Design review of a nanobody against a Chloroflexota CoA-binding protein

The target was the CoA-binding protein from a Chloroflexota bacterium, possibly a single domain of it: MSTLGVILQDLARDFLAQKRIAIVGVTRDEKGWGRTLYDEFKKRGYDTYAINPARALPKIQCYGSLRELPMKPDGVLLAVPPNVTDQVVREIAELGIPRVWMHRSGGAGAVSEAAIQFCREKNIAVVYGVCPFMYLQPQGFGHKLHYTFAKWFGALPQGA

The starting nanobody, numbered sequentially like the target, was: EVQLVESGGGLVQPGGSLRLSCVGSGRTFSNYFMGWYRQAPGQEPEFLARITNSGYTFYADSVKGRFTISRDLAKSTVYLQMDYLKPEDTAVYYCNAISPTTLEEAWGQGTQVTVSS

This is the structural model for those sequences.
Amino acid sequence: MSTLGVILQDLARDFLAQKRIAIVGVTRDEKGWGRTLYDEFKKRGYDTYAINPARALPKIQCYGSLRELPMKPDGVLLAVPPNVTDQVVREIAELGIPRVWMHRSGGAGAVSEAAIQFCREKNIAVVYGVCPFMYLQPQGFGHKLHYTFAKWFGALPQGA
Amino acid sequence: EVQLVESGGGLVQPGGSLRLSCVGSGRTFSNYFMGWYRQAPGQEPEFLARITNSGYTFYADSVKGRFTISRDLAKSTVYLQMDYLKPEDTAVYYCNAISPTTLEEAWGQGTQVTVSS
């Protein structure tokens, strides 16, 4: 119902008002969603951690898991497939991290119904079904963001 | 279950001020997003202000700069300070609580605010 959509917008605004964000799914693909999100959050002044099990990304420091972070993040942004989301939310709960955002750019994205239910049971606030760029304050790169979204959405299968 | 009771409504002249209070009972108050809505006769309910459980606030454009939401966690109370009131602010004002994890909502019964010369 429309009430759920309004609540998710409020949760998104609260998430983006935090300072320390970890992004899971930052890969070597500099044009992938994980890297795009990492770069944008860094540019906007967030204390941003990149998570990749390989621990090796060109041009950025990354960590192998949330457990390796020097400080507990205020929220975790998931740019991974749903089966990975299922695994990571358990780690999020164990570490006492209060907020998760399951990113969606096409198809299911990072969204897993089982993970949403798990988060509710563990008192973790969940944002899903909306894109962080819809709520981030426009900067002098609005054309760049529009181009990025159009490029990736245009390249993805419809109906996914 | 959280229960909410609003107070502080009344009759005020244009340009005047009122402070509404919303007292919550029951579950942990600090874990909720708190908000204010209003409804004038024959109109749809209107969102006014929200304070999240982390203390982040945001407002509808129609009241930004005139209304201020705040809370006192020790008293389980959320406030709406309303300044520079106008006749179009006349409405029943409702307090709302939303759990950010379960998404359950609670509403108060409302308090009447009438702005009239």

Nothing was measured in the lab; every structure and outcome was a computed prediction.

The first mutant was Phe33Ile/Arg50Asn/Tyr56Met. In the binder, Phe33 of CDR1 lay against target Asp10, Leu11 and Asp14, while in CDR2 Arg50 formed a salt bridge with target Asp10 and Tyr56 covered target Arg13 and Ala17. The predicted verdict was greatly reduced binding. The mutant could not be placed reliably on the target, and the lost charge pair was one plausible cause.

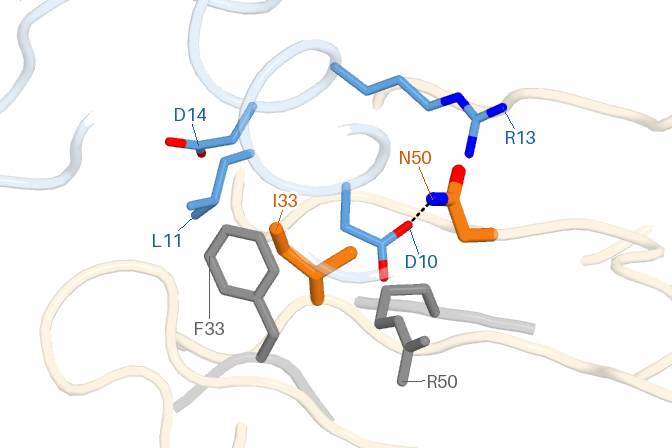
Phe33Ile/Arg50Asn near target Asp10, Leu11, Arg13 and Asp14, with old side chains gray, new ones orange and target residues blue. Here and below, any dashes link polar atoms that lie close in one sampled model; the text follows the consensus of the predictions, so the two can differ.

Pro100Gly/Glu105Asp altered CDR3, where Pro100 grazed target Leu11, Ala125 and Val126, and Glu105 grazed target Ile7. With these changes, the modelled complex seemed far more loosely bound. No dependable pose emerged; glycine may have made the loop too flexible.

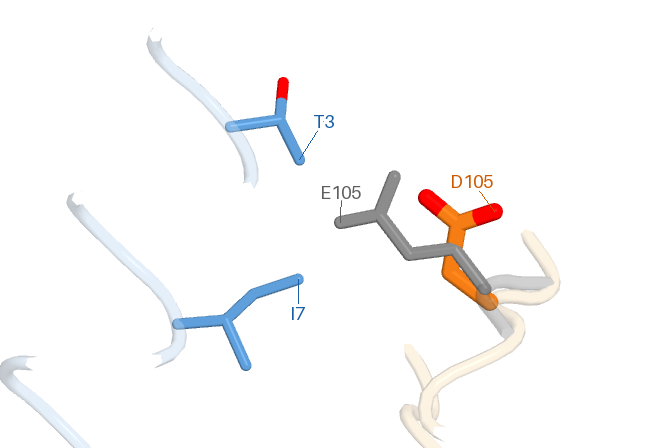
Glu105Asp, overlaid on the earlier pose, near target Thr3 and Ile7.

Phe33Ile/Thr101Trp replaced the ring over target Leu11 and a CDR3 threonine resting on target loop residues Asn123 and Ile124. Its predicted effect was to weaken binding severely. The contacts were unresolved, but either losing the ring or crowding the loop could have been responsible.

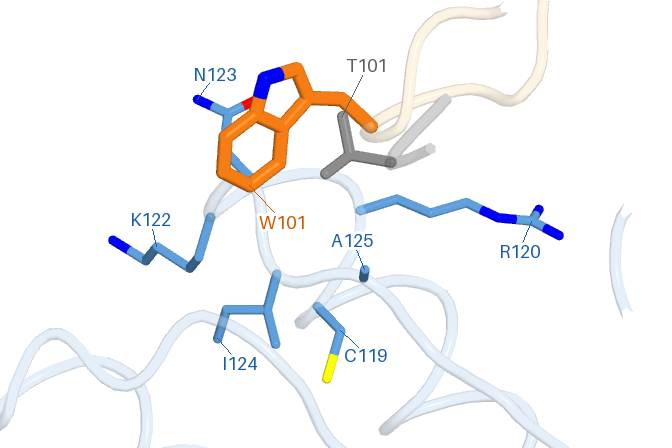
Thr101Trp, overlaid on the earlier pose, near target Arg120, Asn123 and Ile124.

Thr52Val/Leu103Ser changed a CDR2 threonine hydrogen-bonded to target Asp14 and a CDR3 leucine that brushed target Leu4, Ile7, Leu11 and Arg120. Under this pair, predicted affinity went down sharply, leaving no clear binding mode. Valine lacks threonine's hydroxyl and serine offers little to a hydrophobic patch, so both may have cost something.

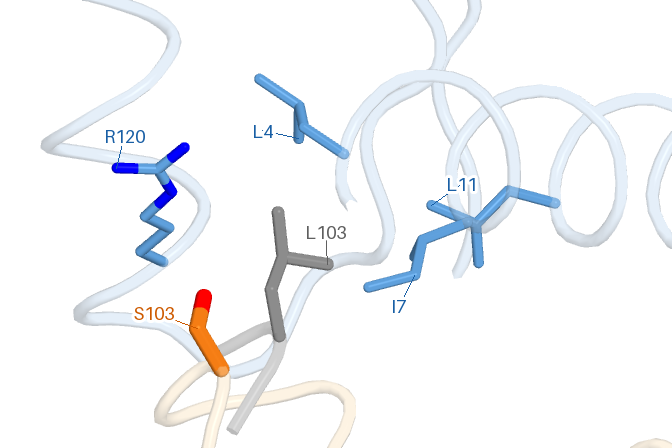
Leu103Ser, overlaid on the earlier pose, near target Leu4, Ile7, Leu11 and Arg120.

Next came Asn53Thr/Ser54Thr/Thr101Lys. In CDR2, Asn53 just reached target Asp14 and Ser54 hydrogen-bonded to target Asp14 and Gln18, while CDR3's Thr101 met target Asn123 and Ile124. The mutation badly compromised predicted affinity. There was no trustworthy pose to explain why, though an added methyl at binder position 54 could have disturbed its hydrogen bonds.

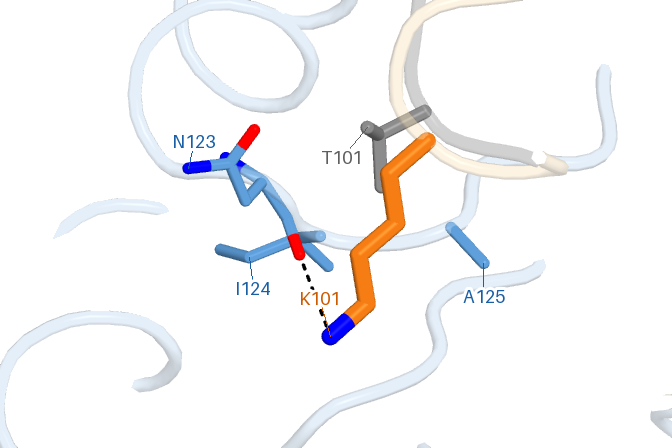
Thr101Lys near target Asn123, Ile124 and Ala125.

Ser54Tyr/Tyr56Phe enlarged the serine bonded to target Asp14 and Gln18 and took the hydroxyl off the ring over target Arg13 and Ala17. As a result, much of the computed affinity was lost. The mutant's placement was uncertain, and a ring in serine's small space seemed the likelier problem.

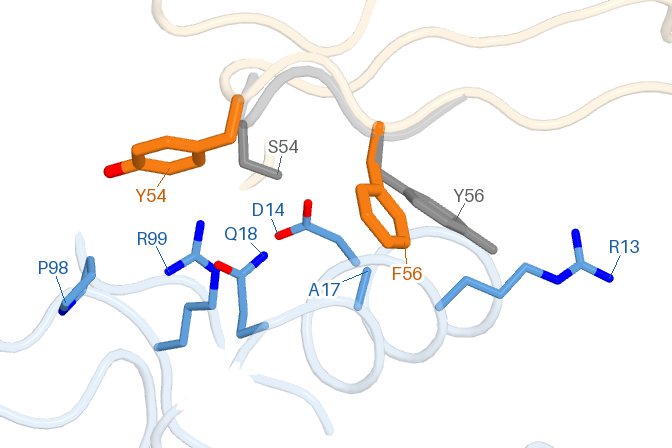
Ser54Tyr/Tyr56Phe, overlaid on the earlier pose, near target Arg13, Asp14, Ala17 and Gln18.

Phe33Ile/Tyr56Arg/Leu103Phe replaced two rings lying along the target helix from Asp10 to Ala17, plus the leucine near target Ile7 and Leu11. The computed verdict was much poorer binding, with no settled pose. Besides the loss of binder Phe33, repulsion between the new arginine and target Arg13 may have contributed.

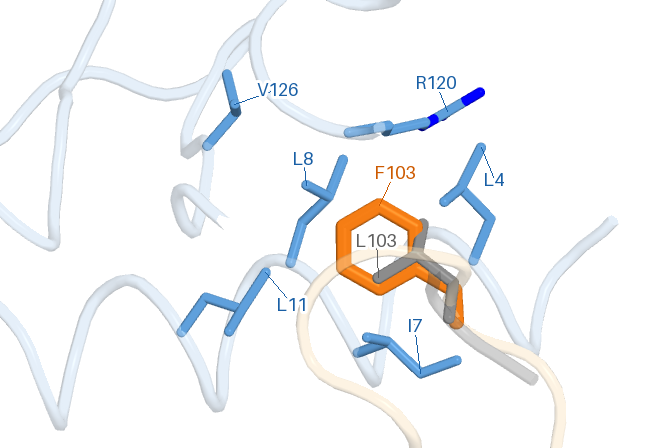
Leu103Phe, overlaid on the earlier pose, near target Leu4, Ile7, Leu8 and Leu11.

Ser54Arg/Thr101Ser lengthened the partner of target Asp14 and Gln18 and trimmed the residue against target Asn123 and Ile124. With it, the predicted complex looked much looser and had no reliable geometry. Although arginine complements aspartate in charge, it may have been too long to replace serine's close hydrogen bonds.

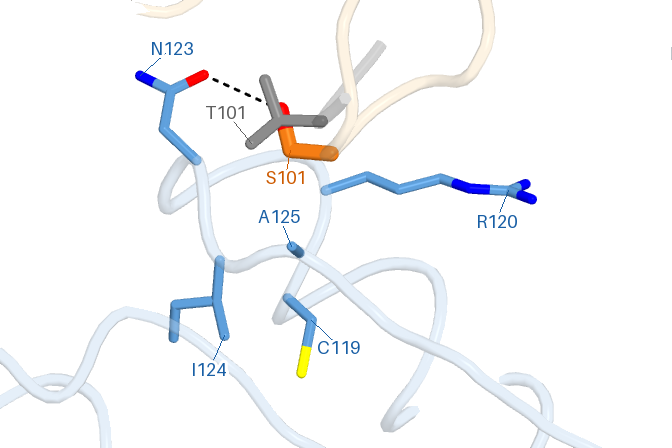
Thr101Ser near target Arg120, Asn123 and Ile124.

Ile98Val/Thr101Val made two conservative changes in CDR3, where Ile98 leaned on target Ile7 and Thr101 on target Asn123 and Ile124. They left predicted binding about as it was, and the starting design remained the current lead. Val98 still met target Ile7, now joined by binder Glu105, and Val101 sat against target Arg120 and Asn123. The hydroxyl at binder position 101 thus appeared dispensable.

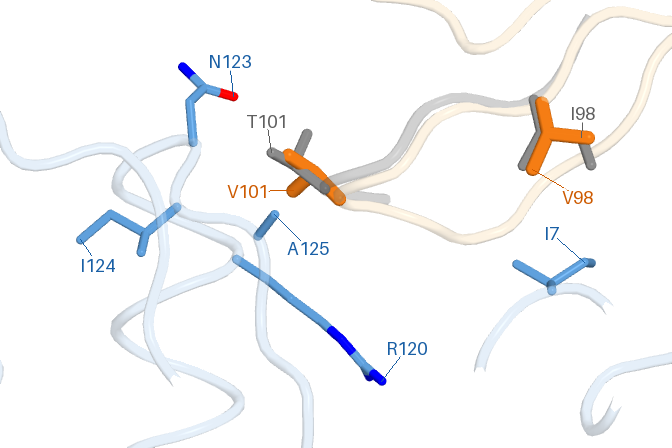
Ile98Val/Thr101Val near target Ile7, Arg120, Asn123 and Ile124.

Tyr56Val/Phe58His/Ile98Val changed the tyrosine over target Arg13 and Ala17, a CDR2 phenylalanine against target Asp10 and Arg13, and the isoleucine on target Ile7. Under these changes, predicted affinity went up, and the mutant became the current lead. His58 hydrogen-bonded to target Asp10 and Arg13, Val56 only skimmed the helix, and Val98 kept its contact. Binder Phe47, Arg50 and Glu105 gained packing against target Val6, Asp10 and Ile7, respectively. A polar ring probably suited this charged patch, although its contribution was not isolated.

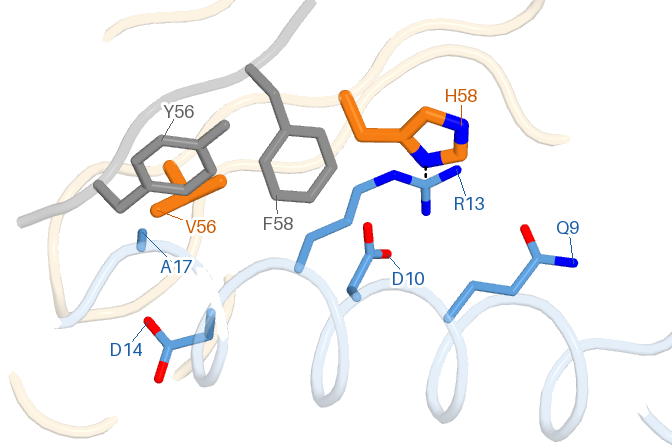
Tyr56Val/Phe58His near target Asp10, Arg13, Asp14 and Ala17.

Phe33Gly/Ser54Tyr, made on that new lead, removed the side chain over target Asp10, Leu11 and Asp14 and enlarged the serine bonded to target Asp14 and Gln18. The mutation was predicted to compromise affinity heavily. No credible pose remained, perhaps because it opened a gap at one site and crowded the other.

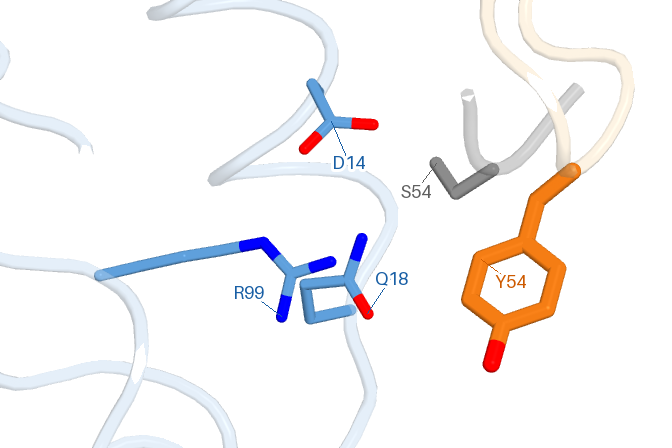
Ser54Tyr, overlaid on the earlier pose, near target Asp14, Gln18 and Arg99.

His58Glu/Glu105Ile replaced the histidine bonded to target Asp10 and Arg13 and the glutamate lying on target Ile7. As a result, a large share of the predicted affinity was lost. The new contacts could not be established, but a carboxylate beside target Asp10 may have been repelled despite the neighbouring arginine.

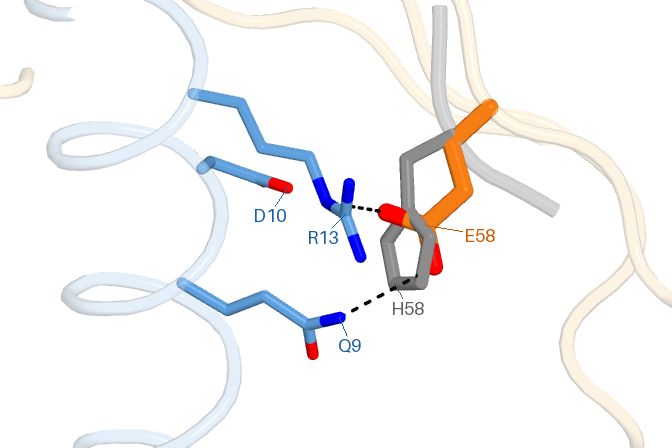
His58Glu near target Gln9, Asp10 and Arg13.

Thr52His/Thr102Gln changed one threonine bonded to target Asp14 and another, in CDR3, that lightly touched target Arg120. The predicted verdict was far weaker binding, without a well-defined pose. Histidine may have been too bulky to reproduce the short bond to the aspartate.

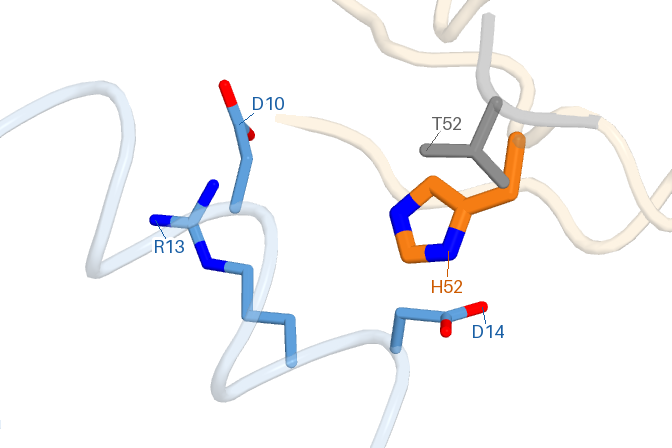
Thr52His near target Asp10, Arg13 and Asp14.

Ser54Asn/His58Asn/Thr102Trp altered the serine bonded to target Asp14 and Gln18, the histidine bonded to target Asp10 and Arg13, and the threonine near target Arg120. With all three, the modelled complex seemed much less tightly bound, and its arrangement was unclear. Asparagine can also form hydrogen bonds, so its geometry may have been unsuitable, or the tryptophan too large.

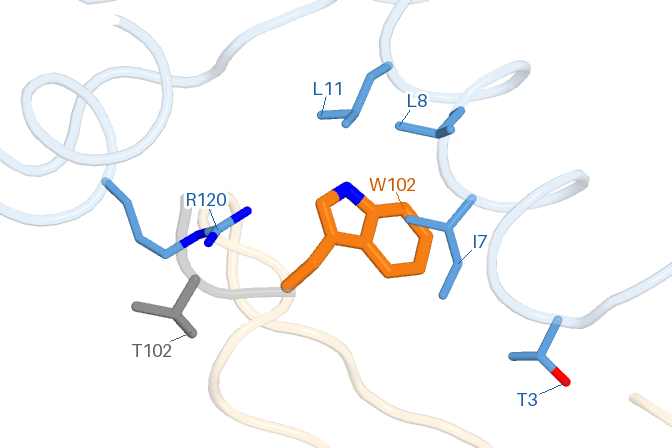
Thr102Trp, overlaid on the earlier pose, near target Ile7, Leu11 and Arg120.

Ser54His/Pro100Phe put aromatic rings in place of the serine at target Asp14 and Gln18 and the proline bordering target Leu11, Ala125 and Val126. The computed effect was to weaken binding greatly. With no firm pose to inspect, crowding in CDR2 and a reshaped CDR3 both remained possible causes.

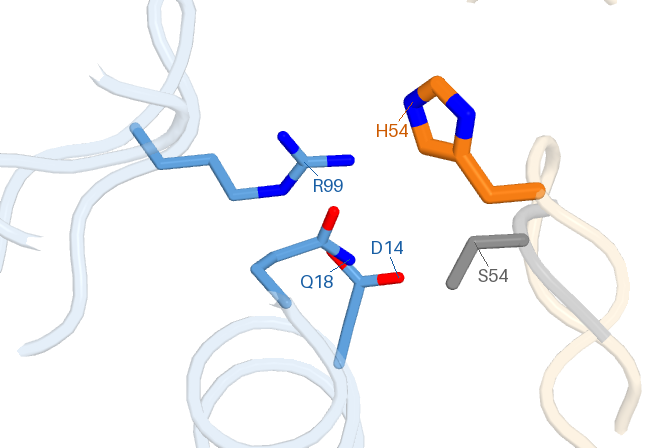
Ser54His near target Asp14, Gln18 and Arg99.

Phe33Tyr/Thr101Val added a hydroxyl to the ring over target Asp10, Leu11 and Asp14, and removed one from the residue then touching target Asn123, Ile124 and Ala125. Under this pair, predicted affinity rose, and both changes were carried into the current lead. Tyr33 kept the same partners, Val101 shifted to target Arg120 and Asn123, and binder Val56 and His58 settled against target Asp14 and Asp10, respectively. Thr101Val had been part of a neutral pair earlier, which hinted that tyrosine helped beside the aspartates, but the backgrounds differed.

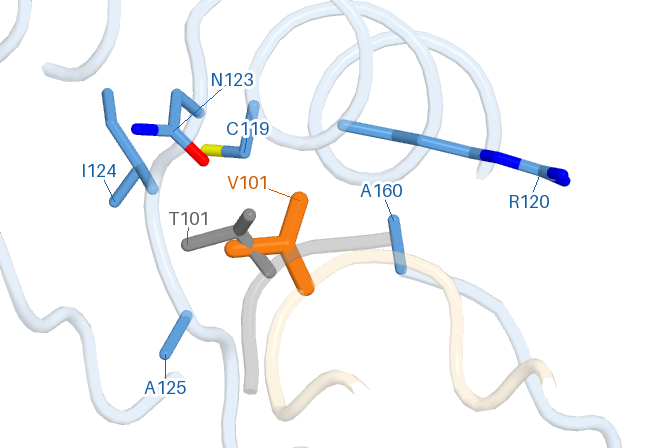
Thr101Val near target Arg120, Asn123, Ile124 and Ala125.

Thr57Leu/Glu104Lys changed a CDR2 residue with no consistent target contact and a CDR3 glutamate that scarcely reached target Arg120. The mutation boosted predicted affinity and gave the new current lead. Neither new side chain touched the target consistently, so the contacts did not explain the gain.

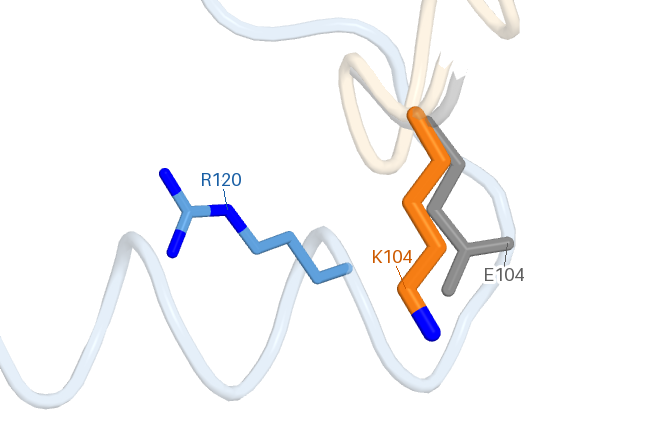
Glu104Lys near target Arg120.

That mutant was the best overall, predicted to bind far better than the start and with a confidently modelled interface. It carried Phe33Tyr/Tyr56Val/Thr57Leu/Phe58His/Ile98Val/Thr101Val/Glu104Lys, and its sequence was: EVQLVESGGGLVQPGGSLRLSCVGSGRTFSNYYMGWYRQAPGQEPEFLARITNSGVLHYADSVKGRFTISRDLAKSTVYLQMDYLKPEDTAVYYCNAVSPVTLKEAWGQGTQVTVSS

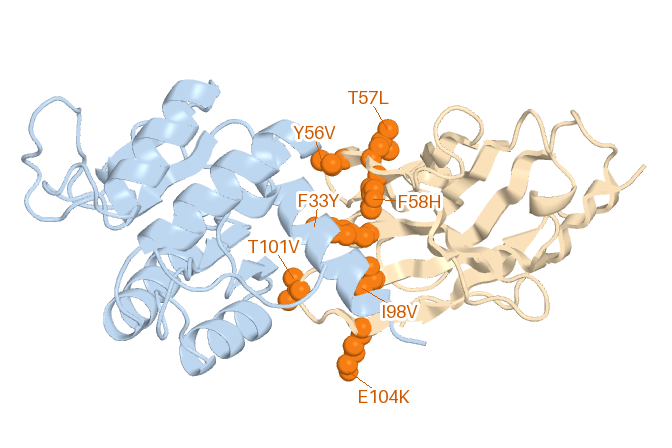
The whole final complex, with the target pale blue, the binder pale orange and side chains that differ from the start as orange spheres.

The predictions favored a binder that met the target's N-terminal helix with closely fitted polar groups: Arg50 and His58 for target Asp10, Thr52 and Ser54 for target Asp14, and Ser54 also for target Gln18. They favored an aromatic ring at binder position 33, over target Leu11 and both aspartates. Modest hydrophobic side chains sufficed around this core, with Val56 on target Arg13, Asp14 and Ala17, Val98 on target Ile7, Leu103 on target Leu11, and Val101 on target Arg120 and Asn123. At the start of the helix, binder Glu105 bonded to target Thr3 and lay on target Ile7, while framework Tyr37, Pro45, Phe47 and Trp107 covered target Met1, Thr3 and Val6.

The predictions disfavored every mutant that enlarged binder Ser54, removed the ring at 33, replaced Arg50, Thr52, Pro100, Leu103 or Glu105, put glutamate or asparagine at 58, or added a large side chain at 101 or 102. Because these changes always came with others, each was a reason for caution rather than a proven cause.